Side-chain swaps in an antibody against an archaeal zinc ribbon protein

The target is a putative zinc ribbon domain-containing protein from Archaea, possibly a single domain of it: MEGNPCESCNRPMHSEKNHGGGFAGNPYCDFCTDGDGNLNSFEEIRKGMVDFAVSRDDIGTREAQEVANQHLRKMPAWRHLYEAE

The starting binder is an antibody Fv, with each chain numbered sequentially: VH: DVQLQESGPSLVKPSQTLSLTCSVTGDSISSHYWSWIRKFPGNRLEYMGYVDYDGDTEYNPSLKSRISITRDTSKNQYYLDLNSVTTEDTATYYCANLVFEYWGQGTLVTVSA VL: DIVLTQSPATLSVTPGNSVSLSCRASQSVLDEVHWYQQKSHESPRLLIKFADDLDSGIPSRFSGSGSGTDFTLSINSVETEDFGMYFCQQSLVLPYTFGGGTKLEIK

This is the structural model for those sequences.
Amino acid sequence: MEGNPCESCNRPMHSEKNHGGGFAGNPYCDFCTDGDGNLNSFEEIRKGMVDFAVSRDDIGTREAQEVANQHLRKMPAWRHLYEAE
Amino acid sequence: DVQLQESGPSLVKPSQTLSLTCSVTGDSISSHYWSWIRKFPGNRLEYMGYVDYDGDTEYNPSLKSRISITRDTSKNQYYLDLNSVTTEDTATYYCANLVFEYWGQGTLVTVSA
Amino acid sequence: DIVLTQSPATLSVTPGNSVSLSCRASQSVLDEVHWYQQKSHESPRLLIKFADDLDSGIPSRFSGSGSGTDFTLSINSVETEDFGMYFCQQSLVLPYTFGGGTKLEIK
């Protein structure tokens, strides 16, 4: 496969093990899923992105969360949360 | 510390283009997102749009056909152009970072014949 | 666009008393509500981010609560410097929107 992007976080999945639960048919990566390949909650995924950005990029939580929102607004799994009903 | 300062004319005639400058000190505009907000008489605040660190823009759909936000990284400035103004565009205009932690002092622009 | 409805429009209070200001969103905005104070002739000042996170340097008499659609800014023991306008703002759904404001004034 061409390294299909995770529909939760856009991480490329080049091999079966990069997919959640090790299942190549899973649209979500192992980072975004639990051990059974089930997608983690939005809050867990966004919190993970925020914590990582704060730790690595030395930016405040407010800025880190807005950067995460910009990314997640584009993801098939999450964009419905960012849209007016 | 990051500081923002708006500048431009205080009076603009109807049908003209309102043009404002935000001068940023204490950080590079290439590193962050920068926005324009305005406050109408009667205390209504309106987000107008932003420019990101790649120079891409996002505009409030209510202004989409009339607004342009640009920047000049060599001057550490970003700009608002609002075309075809009417008296309803009379407001205090603020520049701010995207997360609205830092605001300029605001500049009142009156649109009047 | 997400409509944020603030109530009351005006709140008169004697210094020393406590108040709560309401902000209601037309749909869930999760925790993405922020509160600003604006005094006469000043720029807005961030008070609370993400519903309940007090910004650095803001007095502890300010607090925030809520999630989803209903949010509250509380001021314990209002001081004379607290009079002015208070706005909520949501940052989940573009375009960002502000509430109509609550004017806090001396009784």
């Amino acid at each position: 496969m061409e390294g299909n992007p995770c529909e939760s976080c856009n991480r490329p999945m080049h091999s079966e093990k990069n997919h959640g639960g090790g299942f190549a048919g899973n649209p979500y990566c192992d980072f975004c899923t639990d051990g059974d390949g089930n997608l983690n909650s939005f809050e867990e995924i966004r919190k993970g992105m925020v914590d990582f950005a704060v730790s690595r990029d030395d930016i405040g939580t407010r800025e880190a969360q807005e950067v995460a929102n910009q990314h997640l607004r584009k993801m098939p799994a999450w964009r419905h949360l960012y849209e007016a009903e | 510390d990051v500081q923002l300062q708006e500048s431009g004319p205080s009076l603009v005639k109807p049908s003209q283009t309102l043009s404002l400058t935000c001068s940023v000190t204490g950080d590079s505009i290439s590193s962050h997102y920068w926005s324009w907000i305005r406050k109408f008489p009667g205390n209504r605040l309106e987000y107008m749009g932003y420019v990101d660190y790649d120079g891409d823009t996002e505009y409030n759909p209510s202004l989409k056909s009339r607004i342009s936000i640009t920047r000049d990284t060599s001057k550490n400035q970003y700009y608002l152009d609002l075309n075809s103004v009417t008296t309803e565009d009379t407001a205090t205009y603020y520049c701010a970072n995207l997360v609205f932690e830092y605001w300029g002092q605001g500049t009142l622009v009156t649109v009047s014949a | 666009d997400i409509v944020l409805t603030q109530s009351p429009a005006t709140l008169s209070v004697t210094p020393g008393n406590s108040v709560s200001l309401s902000c209601r969103a037309s749909q869930s905005v999760l925790d993405e509500v922020h509160w600003y104070q604006q005094k006469s002739h000043e720029s807005p000042r961030l008070l609370i981010k993400f519903a309940d996170d007090l910004d650095s340097g803001i007095p502890s008499r300010f607090s925030g609560s809520g999630s989803g659609t209903d949010f509250t800014l509380s001021i314990n023991s209002v001081e004379t410097e607290d009079f002015g306008m208070y706005f909520c703002q949501q940052s989940l759904v573009l375009p960002y929107t502000f509430g109509g404001g609550t004017k806090l004034e001396i009784k």

All structures and binding outcomes here come from computation rather than experiment.

The Fv sits mainly against the target's helical stretch from Arg62 to Arg73, which is met by heavy CDR-H1 and CDR-H3 and all three light-chain loops. Light Leu30, Asp31 and Glu32 also reach target Phe42 and Arg46, while light Gln27, Leu92 and Val93 hold the target's tail, Tyr82 to Glu85. Each variant is compared with the template, the best design so far.

What happens with heavy Leu98Phe/light Tyr96Ile, in CDR-H3 and CDR-L3? The pair is predicted to impair binding. Heavy Phe98 rests against target Glu66 as leucine did, but light Ile96 lacks the hydroxyl that hydrogen-bonded to that glutamate and makes no lasting contact. The lost bond is a plausible cause, though the swaps come together.

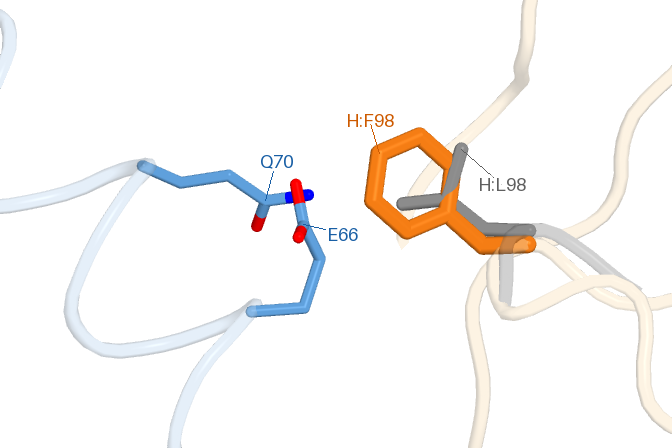
Heavy Leu98Phe near target Glu66 and Gln70, with the old side chain gray, the new one orange and target residues blue. The close-ups each come from a single predicted structure, whose polar contacts are dashed; the text counts only contacts that most of the models share.

How does heavy Val99Glu/light Phe50Gln, in CDR-H3 and CDR-L2, fare? It is predicted to be tolerated. Heavy Glu99 keeps the backbone hydrogen bond to target Arg62 but shifts from Glu66 to the like-charged Glu63. Light Gln50 still touches Arg62 and hydrogen-bonds to Gln65, where phenylalanine only packed. Gain and repulsion may cancel, and the template stays.

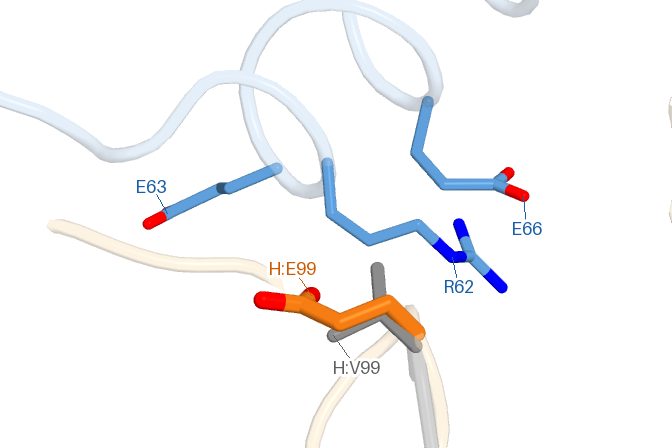
Heavy Val99Glu with target Arg62, Glu63 and Glu66.

What does light Leu30Ile do in CDR-L1? Predicted binding is about the same. Isoleucine lies against target Phe42 as leucine did, suggesting that either of these similarly sized hydrocarbon side chains suits the ring. The template keeps leucine.

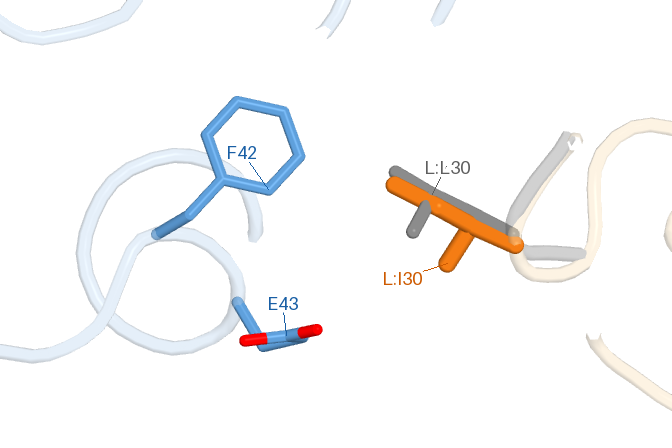
Light Leu30Ile with target Phe42 and Glu43.

What about heavy Leu98Lys/light Ser91Asn, in CDR-H3 and CDR-L3? This variant is predicted to be damaging. Heavy Lys98 adds a salt bridge to the existing packing on target Glu66. Light Asn91, however, loses serine's backbone hydrogen bond to Arg73 and only grazes Arg62, Glu66 and Asn69. Either swap could be responsible.

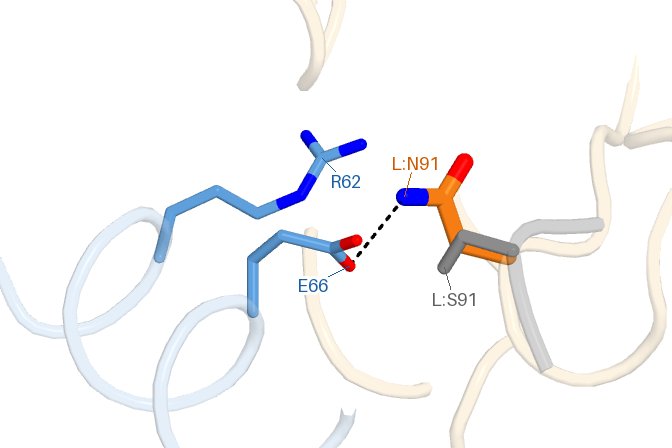
Light Ser91Asn with target Arg62 and Glu66.

How does light Leu94Arg in CDR-L3 compare? It leaves predicted binding essentially unchanged. Arginine retains leucine's packing on target Arg73 and forms a salt bridge with Glu66. That gain may be offset by its positive charge lying near Arg73, and by light Ser91 losing its backbone bond there. The swap is not kept.

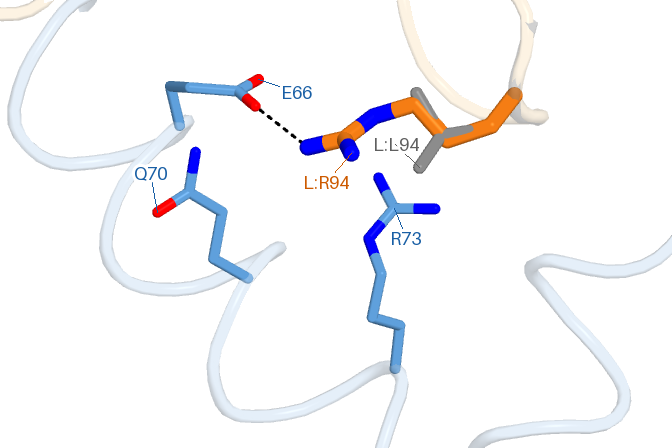
Light Leu94Arg with target Glu66, Gln70 and Arg73.

What follows from heavy Asp52Tyr in CDR-H2? It is predicted to be neutral. Neither side chain touches the target consistently, which probably explains why trading a charge for a ring matters so little. The template stands.

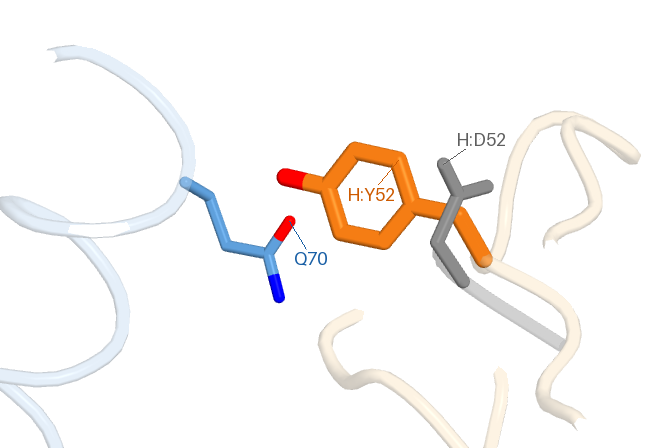
Heavy Asp52Tyr with target Gln70.

What is the effect of light Leu30Tyr/Leu94Val, in CDR-L1 and CDR-L3? Together they are predicted to impair binding. Light Tyr30 extends its reach from target Phe42 to Glu43 and Leu81. The shorter light Val94 only skims Arg73, where leucine packed, and light Ser91 loses its bond to that residue. A looser hold on Arg73 may outweigh the ring's wider contact.

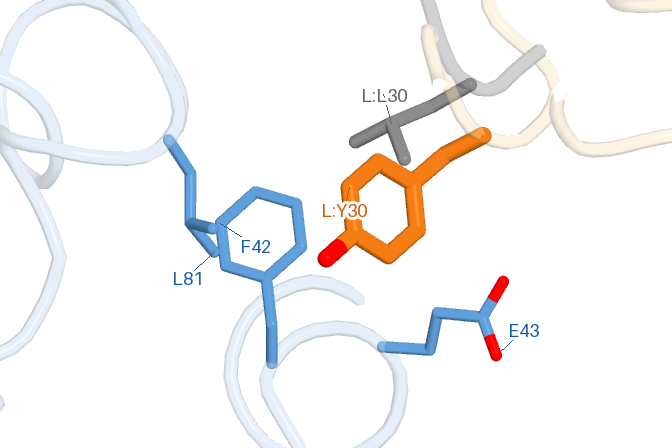
Light Leu30Tyr with target Phe42, Glu43 and Leu81.

What does light Phe50His do in CDR-L2? It is predicted to improve binding and becomes the template. Histidine lies against target Arg62 and Gln65 just as phenylalanine did, and heavy Val99 even loses its backbone bond to Arg62, so the contacts do not explain the gain. A smaller, more polar ring may suit these polar neighbours.

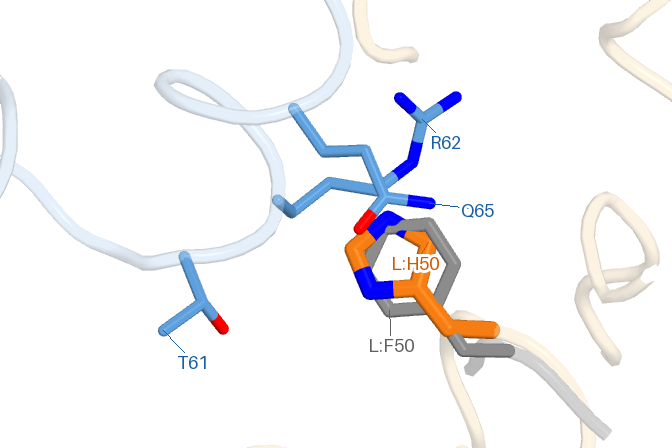
Light Phe50His with target Thr61, Arg62 and Gln65.

Where does light Leu30Val/Leu94Phe, in CDR-L1 and CDR-L3, lead? It is predicted to be severely damaging. Light Val30 leaves target Phe42 and merely brushes Glu43 and Arg46, while light Phe94 makes only glancing contact with Arg73 and Tyr82. Valine may be too short and phenylalanine the wrong shape, but their shares cannot be separated.

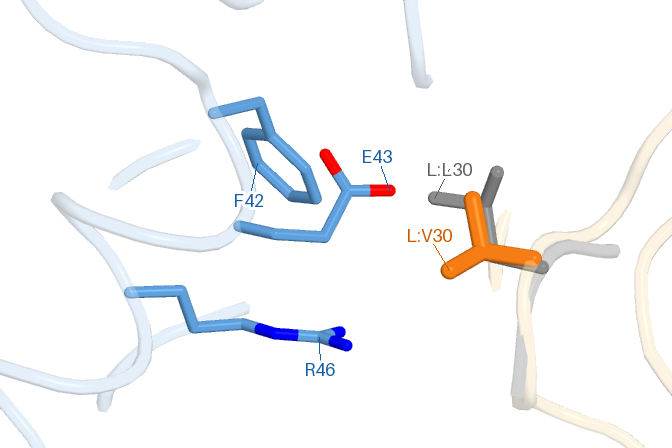
Light Leu30Val with target Phe42, Glu43 and Arg46.

And light Glu32's CDR-L1 neighbour, with light His34Asn? This swap is predicted to impair binding. Histidine lies against target Arg62, whereas asparagine makes no sustained target contact. The ring probably supplies reach and a flat surface that the smaller amide lacks.

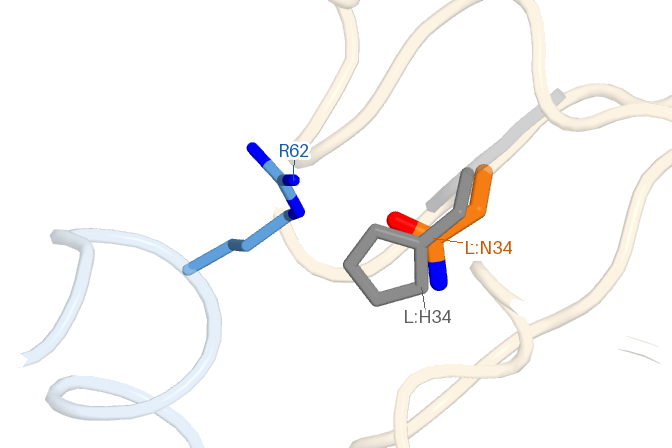
Light His34Asn with target Arg62.

What comes of light Glu32Asp/Leu94Arg, in CDR-L1 and CDR-L3? The pair is predicted to be advantageous and forms the new template. Light Asp32 keeps the salt bridge to target Arg46 and the hydrogen bond to Asn69, gives up the bond to Gln65, and no longer crowds Glu66 with negative charge. Light Arg94 forms a salt bridge with Glu66, hydrogen-bonds to Gln70 and still lies along Arg73. Since Leu94Arg alone was neutral on the earlier template, the shorter acid may be helping, by itself or in concert with the arginine.

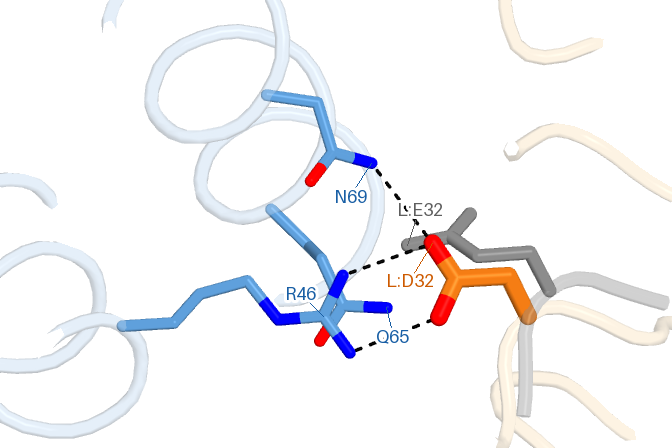
Light Glu32Asp with target Arg46, Gln65 and Asn69.

How does heavy Ser31Ile/light Ser91Leu, in CDR-H1 and CDR-L3, perform? It is predicted to impair binding greatly. Heavy Ile31 just grazes target Glu63, where serine had no regular contact. Light Ser91 hydrogen-bonds to Arg62 in this template, and leucine's side chain cannot. Light His34's bond to Arg62 and light Arg94's bridge to Glu66 also vanish, despite added contacts elsewhere. Bulk at light 91 may disturb this polar network, though it is not tested alone.

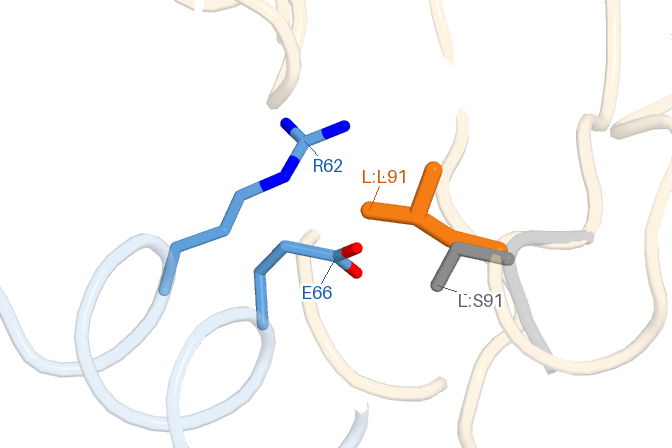
Light Ser91Leu with target Arg62 and Glu66.

What happens with heavy Val99Gly/light His50Phe, in CDR-H3 and CDR-L2? The combination is predicted to be damaging. Glycine removes the side chain that lay against target Arg62 and Glu66. Light Phe50 keeps histidine's contacts with Thr61, Arg62 and Gln65 but undoes an earlier predicted gain, so both swaps may contribute. Light Asp31 also loses its bridge to Arg46, and new heavy-chain hydrogen bonds to Glu63 and Gln70 apparently do not compensate.

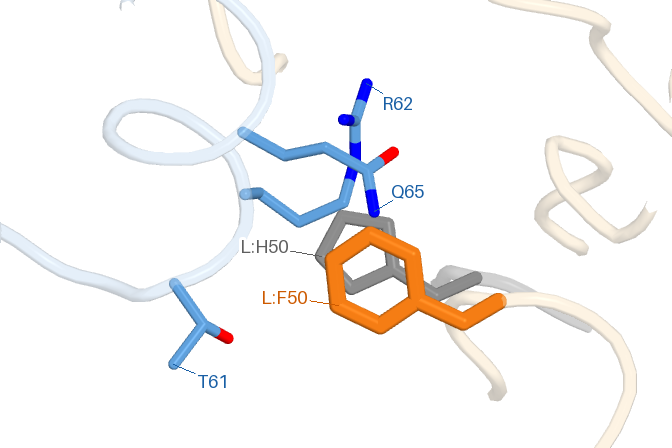
Light His50Phe with target Thr61, Arg62 and Gln65.

What about heavy Tyr33Phe/Leu98Phe, in CDR-H1 and CDR-H3? Both together are predicted to be tolerated, and the template remains. Heavy Phe33 settles against target Gln70, which tyrosine only brushes in this template, and heavy Phe98 takes over leucine's contact with Glu66. Neither changes the polar bonding.

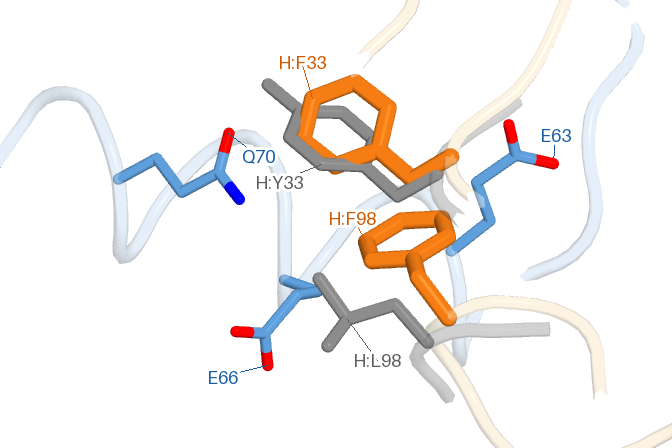
Heavy Leu98Phe and Tyr33Phe with target Glu63, Glu66 and Gln70.

What does heavy Leu98Phe do alone? It makes little difference to predicted binding and is not adopted. The ring keeps the contact with target Glu66 and adds Gln70. This points to light Tyr96Ile as the likelier liability in the first variant, although the template has since changed.

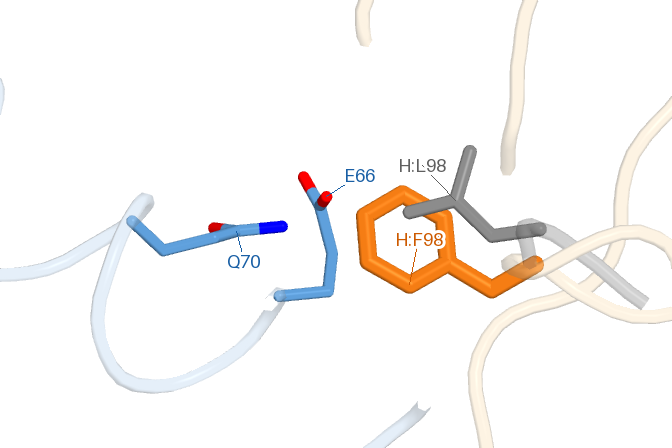
Heavy Leu98Phe with target Glu66 and Gln70.

How does heavy Tyr33Phe fare alone? It is predicted to be tolerated, leaving the template in place. Phenylalanine sits more firmly against target Gln70 than tyrosine does, but neither that contact nor the lost hydroxyl seems to matter much.

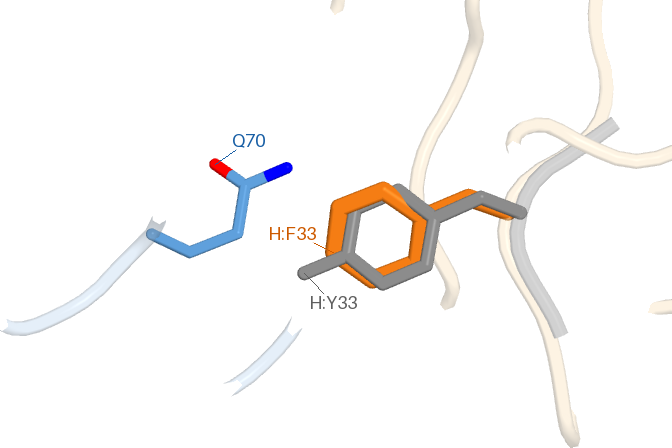
Heavy Tyr33Phe with target Gln70.

The best design overall carries light Glu32Asp/Phe50His/Leu94Arg and the original heavy chain. It is predicted to bind better than the start, with a confidently modelled interface: VH: DVQLQESGPSLVKPSQTLSLTCSVTGDSISSHYWSWIRKFPGNRLEYMGYVDYDGDTEYNPSLKSRISITRDTSKNQYYLDLNSVTTEDTATYYCANLVFEYWGQGTLVTVSA VL: DIVLTQSPATLSVTPGNSVSLSCRASQSVLDDVHWYQQKSHESPRLLIKHADDLDSGIPSRFSGSGSGTDFTLSINSVETEDFGMYFCQQSLVRPYTFGGGTKLEIK

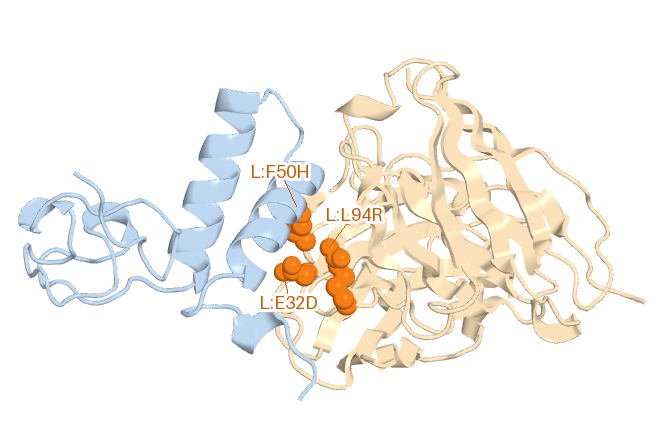
The final complex, with the target pale blue, the binder pale orange and side chains that differ from the start as orange spheres.

The predictions favor a binder whose light chain carries most of the interface. Around target Arg62, they favor histidines at light 34 and 50, a small hydrogen-bonding serine at light 91 and a side chain at heavy 99. Target Arg46 is met by aspartates at light 31 and 32. Target Glu66 suits the hydroxyl of light Tyr96 and a long, positive side chain at light 94, which looks beneficial alongside light Asp32. Leucine or isoleucine at light 30 covers target Phe42, while light Gln27, Leu92 and Val93, never varied, hold the tail. Heavy 33, 52 and 98 accept the aromatic swaps tried without predicted gain.

The predictions argue against asparagine at light 34 and a return to phenylalanine at light 50. With less certainty, because these swaps came in pairs, they also discourage enlarging light Ser91, replacing light Tyr96 with isoleucine, valine or tyrosine at light 30, valine or phenylalanine at light 94, and glycine at heavy 99.